Biochemist: The target is NrdH-redoxin: MSEDHEGVVVHWRPMCPYCMKLRVKLAFTRLRHTRVDIWRDPEAAAFVRSVADGKETVPTVTVAGRALVDPSLRQLRETIEAHAPHLLSRT

The starting antibody Fv is: VH: QVQLVQSGAEVKKPGASVKVSCKASGYTSDLDLINWVRQAPGQGLEWMGWILPPIGYTNYAQKVQGRVTMTADTSTSTAYMDLRSLRSDDTAVYYCARGHFIGDVYLMDVWGQGTTVTVSS VL: DIVMTQTPLSLSVTPGQPASISCKSSQSLLTTNGDNELYWYLQKPGQPPQLLIYKASNRFSGVPDRFSGSGSGTDFTLKISRVEAEDVGIYYCMQAITDPLTFGQGTKVEIK

The two are predicted to dock like this:
Amino acid sequence: MSEDHEGVVVHWRPMCPYCMKLRVKLAFTRLRHTRVDIWRDPEAAAFVRSVADGKETVPTVTVAGRALVDPSLRQLRETIEAHAPHLLSRT
Amino acid sequence: QVQLVQSGAEVKKPGASVKVSCKASGYTSDLDLINWVRQAPGQGLEWMGWILPPIGYTNYAQKVQGRVTMTADTSTSTAYMDLRSLRSDDTAVYYCARGHFIGDVYLMDVWGQGTTVTVSS
Amino acid sequence: DIVMTQTPLSLSVTPGQPASISCKSSQSLLTTNGDNELYWYLQKPGQPPQLLIYKASNRFSGVPDRFSGSGSGTDFTLKISRVEAEDVGIYYCMQAITDPLTFGQGTKVEIK
């Protein structure tokens, strides 16, 4: 139960083509993730603003207590390898 | 000046399939969605889904989930909507519409002329 | 799914008179960034829909200033300050805050 707070969380919103692109890229990996719609979650939106210079920039991904604003798949993978490598072995 | 030109009218029998095309001309963005919206005779507008053509990302309305496939061919700037297992209540005008993003502003601003699909015995 | 309810469903208007159309959503359309994801379309006879208003109150390019949108949350209004013959058609509101995108039933505006 507590293990999922360290998983990959994708902060997104509807009508966000960069969010759609990331979702497709993640679908080609086996990386499990959860998604949070910030337009329906004021606390999640506030969190994104706290890590994105006051803006609701999406996609914003968290893993292992780290926030990546509009990350590439490479940046996300490197962060996971460094700080939560067990997430890459969930095949 | 972006324009969307759709394929011509179709008459189908129940149980058949129809594939409607939507060709974009003029400048388009890799971030533009193509929406599909239908309108039964004398009725309102019903959103069916969208596609993000460069990557093939689709999202379908639940009412048509399982019967619809939306695709795109970026080399011809053409999107397609394939509706299967047709019923008489699928009789409608089918529109494609561009969903254009200017920053975080979403505009469904350019519509095709519509394609009439008639499903009758 | 978000239900969009328009009133009235039909209007008959004397040319030069105002018209007002209400749109109510079953859930708030106000996003966390302060925008309302509410859109107005006009479908003239025999034509596809055309965008009039985006994000509740912004006129789309080329739309005359006699059209105005207002409201927030769940209650929205489209006003036409002086109806002209070219304004005849069916007006739809649409929400884009979440999937599926949903439209109101339409309001038919006719000249009396």

Structural biologist: Every structure and binding effect here is computed rather than measured.

Biochemist: Numbering sequentially along the heavy chain (HC) and light chain (LC), what do LC N33D and LC I97T do together?

Structural biologist: LC N33 rests against target E56, and LC I97 against target W39. The pair is computed to be unfavorable. The aspartate makes a backbone hydrogen bond with E56 but brings like charges together, while the threonine only grazes target P14 and W39. Repulsion, lost packing or both could be responsible.

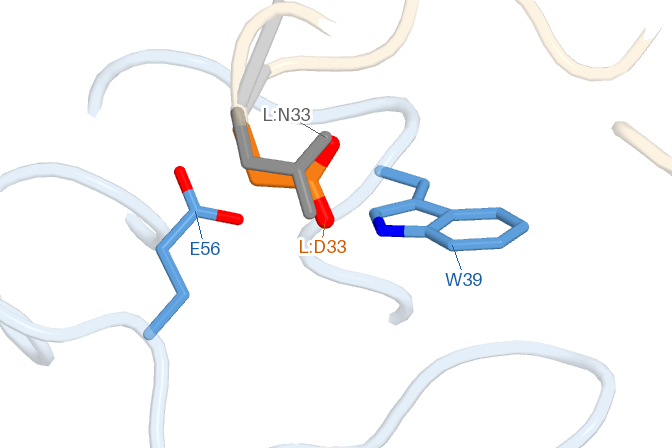
LC N33D near target W39 and E56, with the old side chain gray, the new orange and target residues blue. In every panel, a dashed line is a polar contact in that particular model; a bond that most other predictions lack is treated as absent in the text.

Biochemist: What about HC L31M?

Structural biologist: The leucine contacts target P17 and Y18. Methionine is computed to be neutral, so leucine stays. The longer chain also reaches target K21, apparently to little benefit.

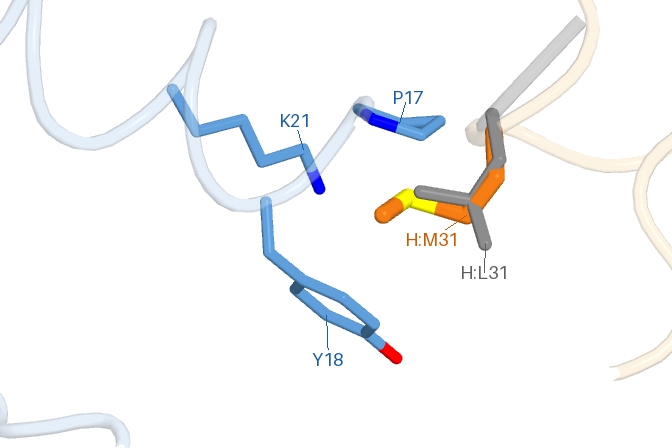
HC L31M with target P17, Y18 and K21.

Biochemist: And HC L33I with LC T31F?

Structural biologist: HC L33 sits against target M20, and LC T31 against target W39. This mutant is computed to be strongly unfavorable, and no reliable complex emerges. Phenylalanine may be too bulky beside W39, but the two edits cannot be separated.

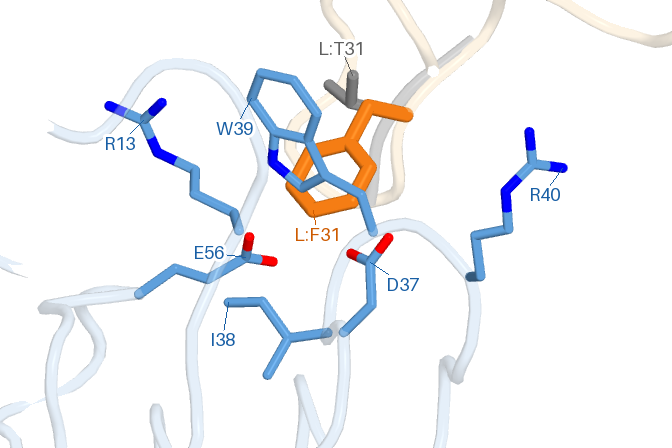
LC T31F overlaid on the working design's pose, near target I38, W39 and E56.

Biochemist: How does LC T98E fare?

Structural biologist: This CDR-L3 threonine just brushes target P14 and R40. The edit is computed to be neutral and is dropped. Glutamate forms a salt bridge with R40, but the cost of shedding water may cancel the attraction.

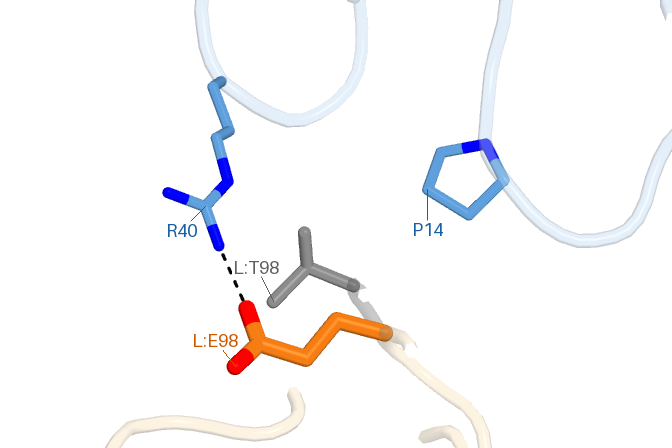
LC T98E with target P14 and R40.

Biochemist: What happens with LC T32R?

Structural biologist: The threonine, in CDR-L1, touches target W39 and A45 and hydrogen-bonds to target E56. Arginine is computed to be highly unfavorable. The antibody cannot be placed with confidence; perhaps a long, charged chain does not fit, even with an acid nearby.

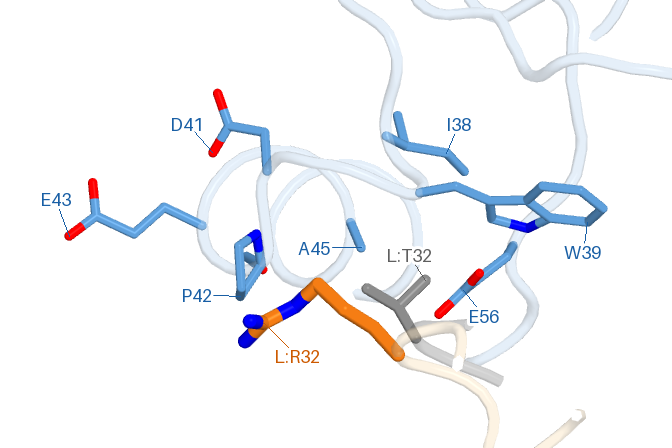
LC T32R overlaid on the working design's pose, near target W39, A45 and E56.

Biochemist: And LC T31M?

Structural biologist: That threonine leans on target W39. Its replacement is computed to be very unfavorable, leaving no trustworthy binding geometry. As a lone edit, it shows that this position is sensitive, possibly because space is limited.

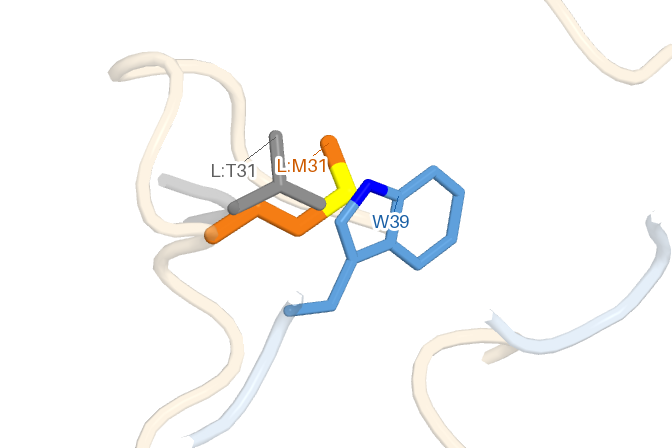
LC T31M with target W39.

Biochemist: What does HC L52F do?

Structural biologist: This CDR-H2 leucine lies against target M20. Phenylalanine is computed to be sharply unfavorable. The complex is too uncertain to read contacts from, though a rigid ring might disturb the packing around M20.

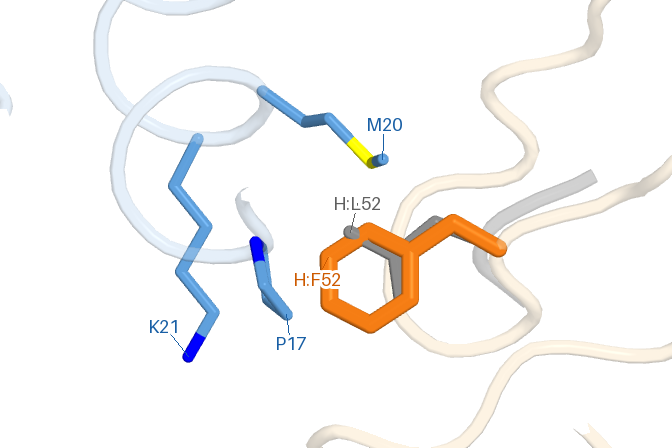
HC L52F with target P17, M20 and K21.

Biochemist: How about LC E37M?

Structural biologist: The glutamate contacts target W39. The edit is computed to be favorable, and this mutant becomes the working design. Methionine touches the same tryptophan, and a flexible, nonpolar chain probably suits the indole ring better than a carboxylate, which prefers water.

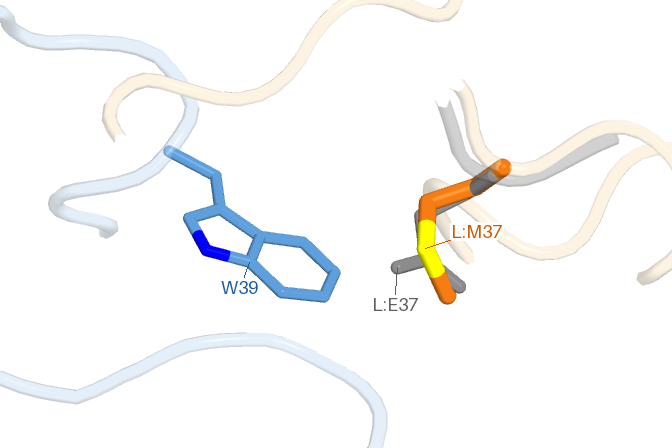
LC E37M with target W39.

Biochemist: From there, what about LC M37L?

Structural biologist: It replaces the methionine now beside target W39, and is computed to be unfavorable. Leucine still meets W39, so the contacts don't explain the difference. Its branched shape may fit less well. Methionine stays.

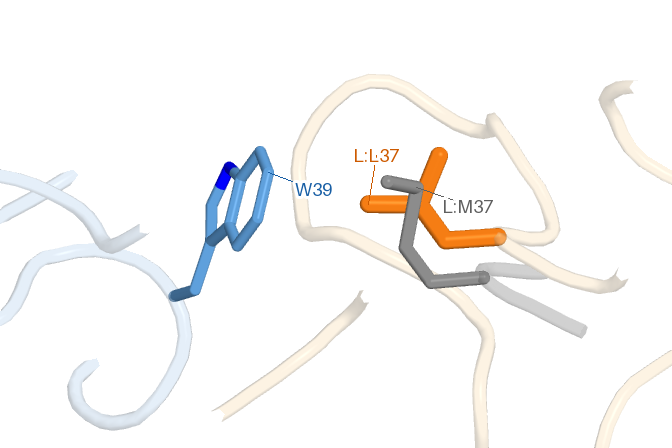
LC M37L with target W39.

Biochemist: And HC I55L?

Structural biologist: The isoleucine, in CDR-H2, touches K21 and V24 on a target helix. The swap is computed to be unfavorable. Leucine keeps only V24, and HC W50 loses contact with target M15. Moving the branch point may shift how the loop sits.

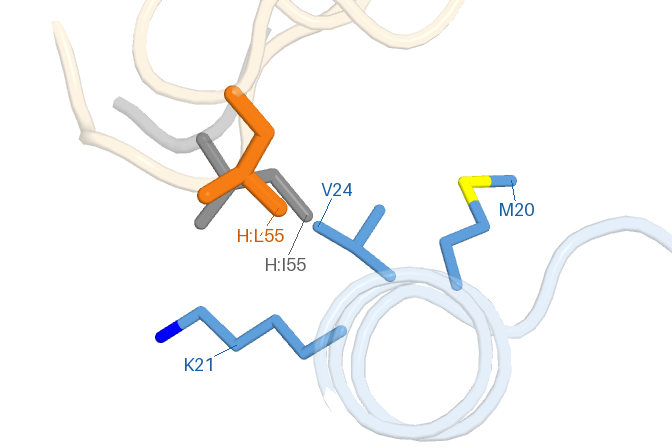
HC I55L with target M20, K21 and V24.

Biochemist: What comes of combining LC T32Y and LC M37L?

Structural biologist: Both existing residues touch target W39, and in the starting complex the threonine also meets target A45 and E56. Together the edits are computed to be strongly unfavorable, with no dependable pose. The leucine alone costs less, suggesting that the bulky tyrosine adds to the penalty.

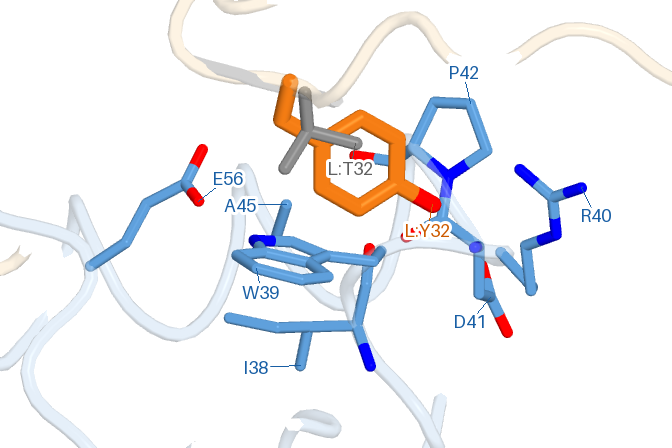
LC T32Y overlaid on the working design's pose, near target W39, P42, A45 and E56.

Biochemist: And HC L52F with LC T31V?

Structural biologist: The leucine contacts target M20, and the threonine target W39. The combination is computed to be unfavorable. Phenylalanine spreads across target P17, M20 and K21, and valine keeps W39, but HC W50 loses target M15 and LC I97 loses W39. The ring may gain contacts at other residues' expense, although neither edit is isolated here.

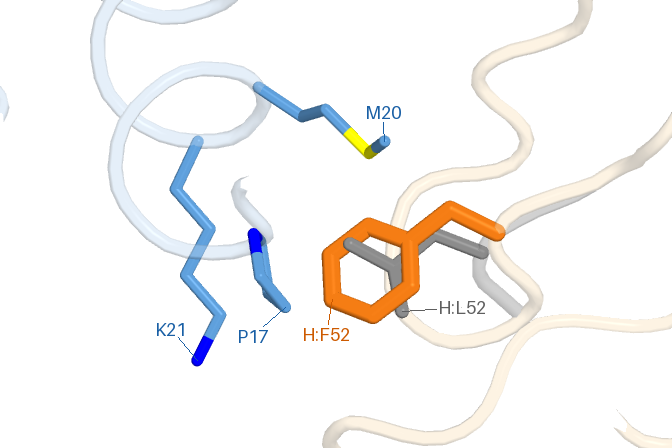
HC L52F with target P17, M20 and K21.

Biochemist: What does HC I55V give?

Structural biologist: The isoleucine spans target K21 and V24. Valine is computed to be favorable and joins the working design. It touches only K21 here, so added contact is not the explanation. Valine, like isoleucine and unlike leucine, branches at the beta carbon, and a smaller version of that shape may settle more easily against the helix.

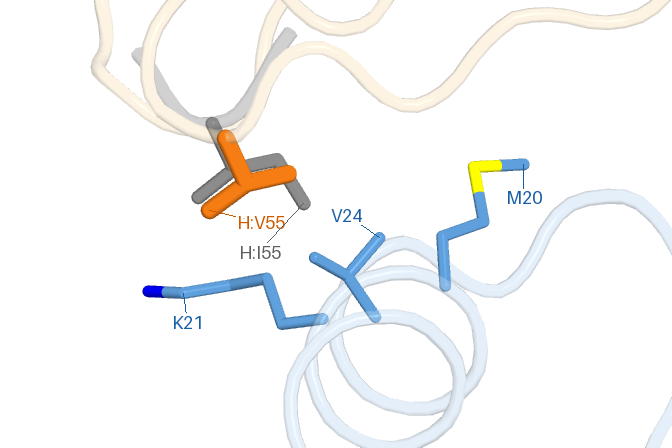
HC I55V with target M20, K21 and V24.

Biochemist: How does HC L31M behave in this background?

Structural biologist: The leucine still rests on target P17 and Y18. Again the edit is computed to be neutral, and it is not kept. Methionine adds target K21 while LC L101 loses target M15, possibly an even trade.

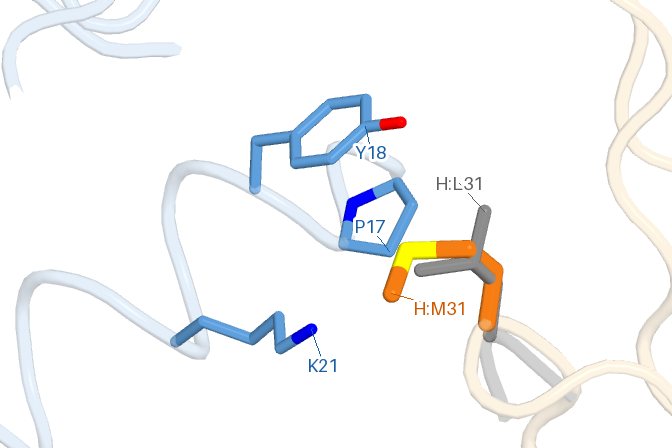
HC L31M with target P17, Y18 and K21.

Biochemist: What about LC T31V with LC P100T?

Structural biologist: LC T31 touches target W39, while LC P100, in CDR-L3, has no lasting target contact. This pair is computed to be favorable, and both edits enter the working design. Valine stays on W39, and the new threonine makes no consistent contact either.

Elsewhere, LC T32 gains a hydrogen bond to the target I38 backbone and contact with target P42, and HC Y57 regains its starting hydrogen bond to target R23. Meanwhile HC W50 parts from target M15, HC V55 from target K21, and LC N33 from target E56. Valine may suit the indole by being nonpolar at threonine's size, or removing proline may let the loops resettle. Neither edit can take sole credit.

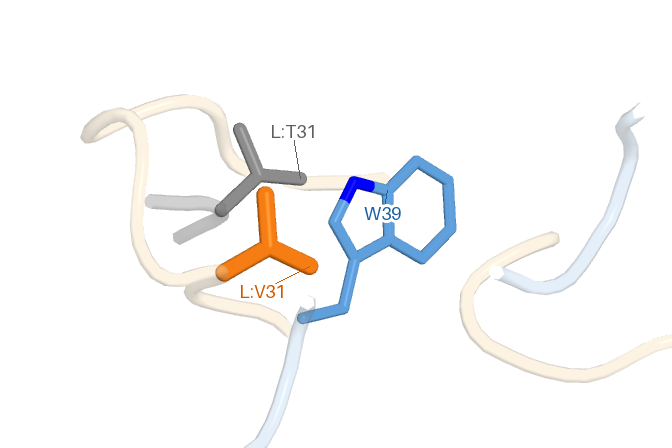
LC T31V with target W39.

Biochemist: And LC T32I?

Structural biologist: The threonine now hydrogen-bonds to the target I38 backbone and nestles against target W39, P42 and A45. Isoleucine is computed to be unfavorable. It retains W39 and P42 but loses A45 and the hydrogen bond. Taken with arginine and tyrosine, this suggests that both small size and the hydroxyl matter.

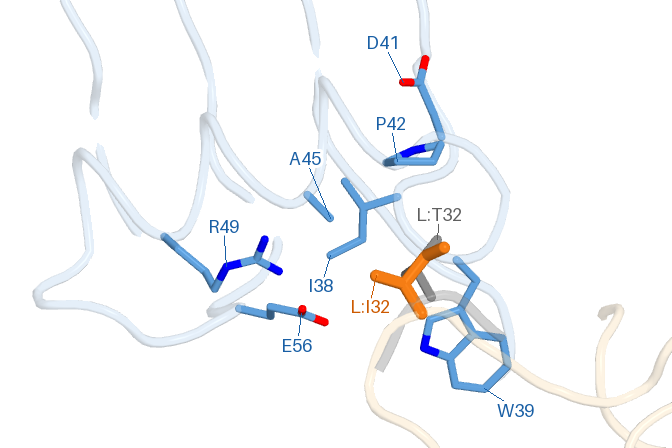
LC T32I with target I38, W39, P42 and A45.

Biochemist: Which design is best overall?

Structural biologist: The one carrying HC I55V, LC T31V, LC E37M and LC P100T. It is computed to be far more favorable than the start, with a confidently predicted interface: VH: QVQLVQSGAEVKKPGASVKVSCKASGYTSDLDLINWVRQAPGQGLEWMGWILPPVGYTNYAQKVQGRVTMTADTSTSTAYMDLRSLRSDDTAVYYCARGHFIGDVYLMDVWGQGTTVTVSS VL: DIVMTQTPLSLSVTPGQPASISCKSSQSLLVTNGDNMLYWYLQKPGQPPQLLIYKASNRFSGVPDRFSGSGSGTDFTLKISRVEAEDVGIYYCMQAITDTLTFGQGTKVEIK

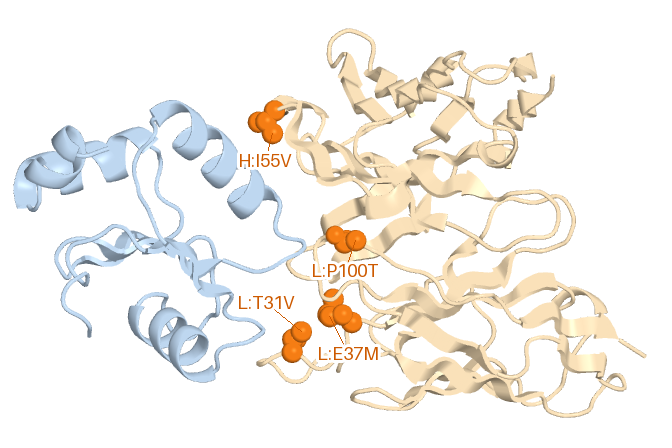
The final complex, with the target pale blue, the binder pale orange and side chains that differ from the start as orange spheres.

Biochemist: So what does this target want from a binder?

Structural biologist: The predictions favor closely fitted nonpolar contact on two patches. On the target helix and the loop before it, HC L33, W50, L52 and Y57 surround target M20. HC L31 covers target P17 and Y18, and the aromatic HC F101 and Y106 meet target M15. HC 55 does best with a small, beta-branched valine, which ends up against target V24.

Around target W39, they favor a compact residue such as valine at LC 31, alongside LC T100, with flexible methionine at LC 37 and threonine at LC 32 to bond with the target I38 backbone. Other polar links in the model join HC D30 to target K21, HC Y57 to target R23, and LC D99 to the target M15 backbone.

The predictions argue against long or bulky side chains at LC 31 and LC 32, phenylalanine at HC 52, leucine at HC 55 or LC 37, and possibly an acid beside target E56. An extra contact, even a salt bridge, does not by itself improve predicted binding.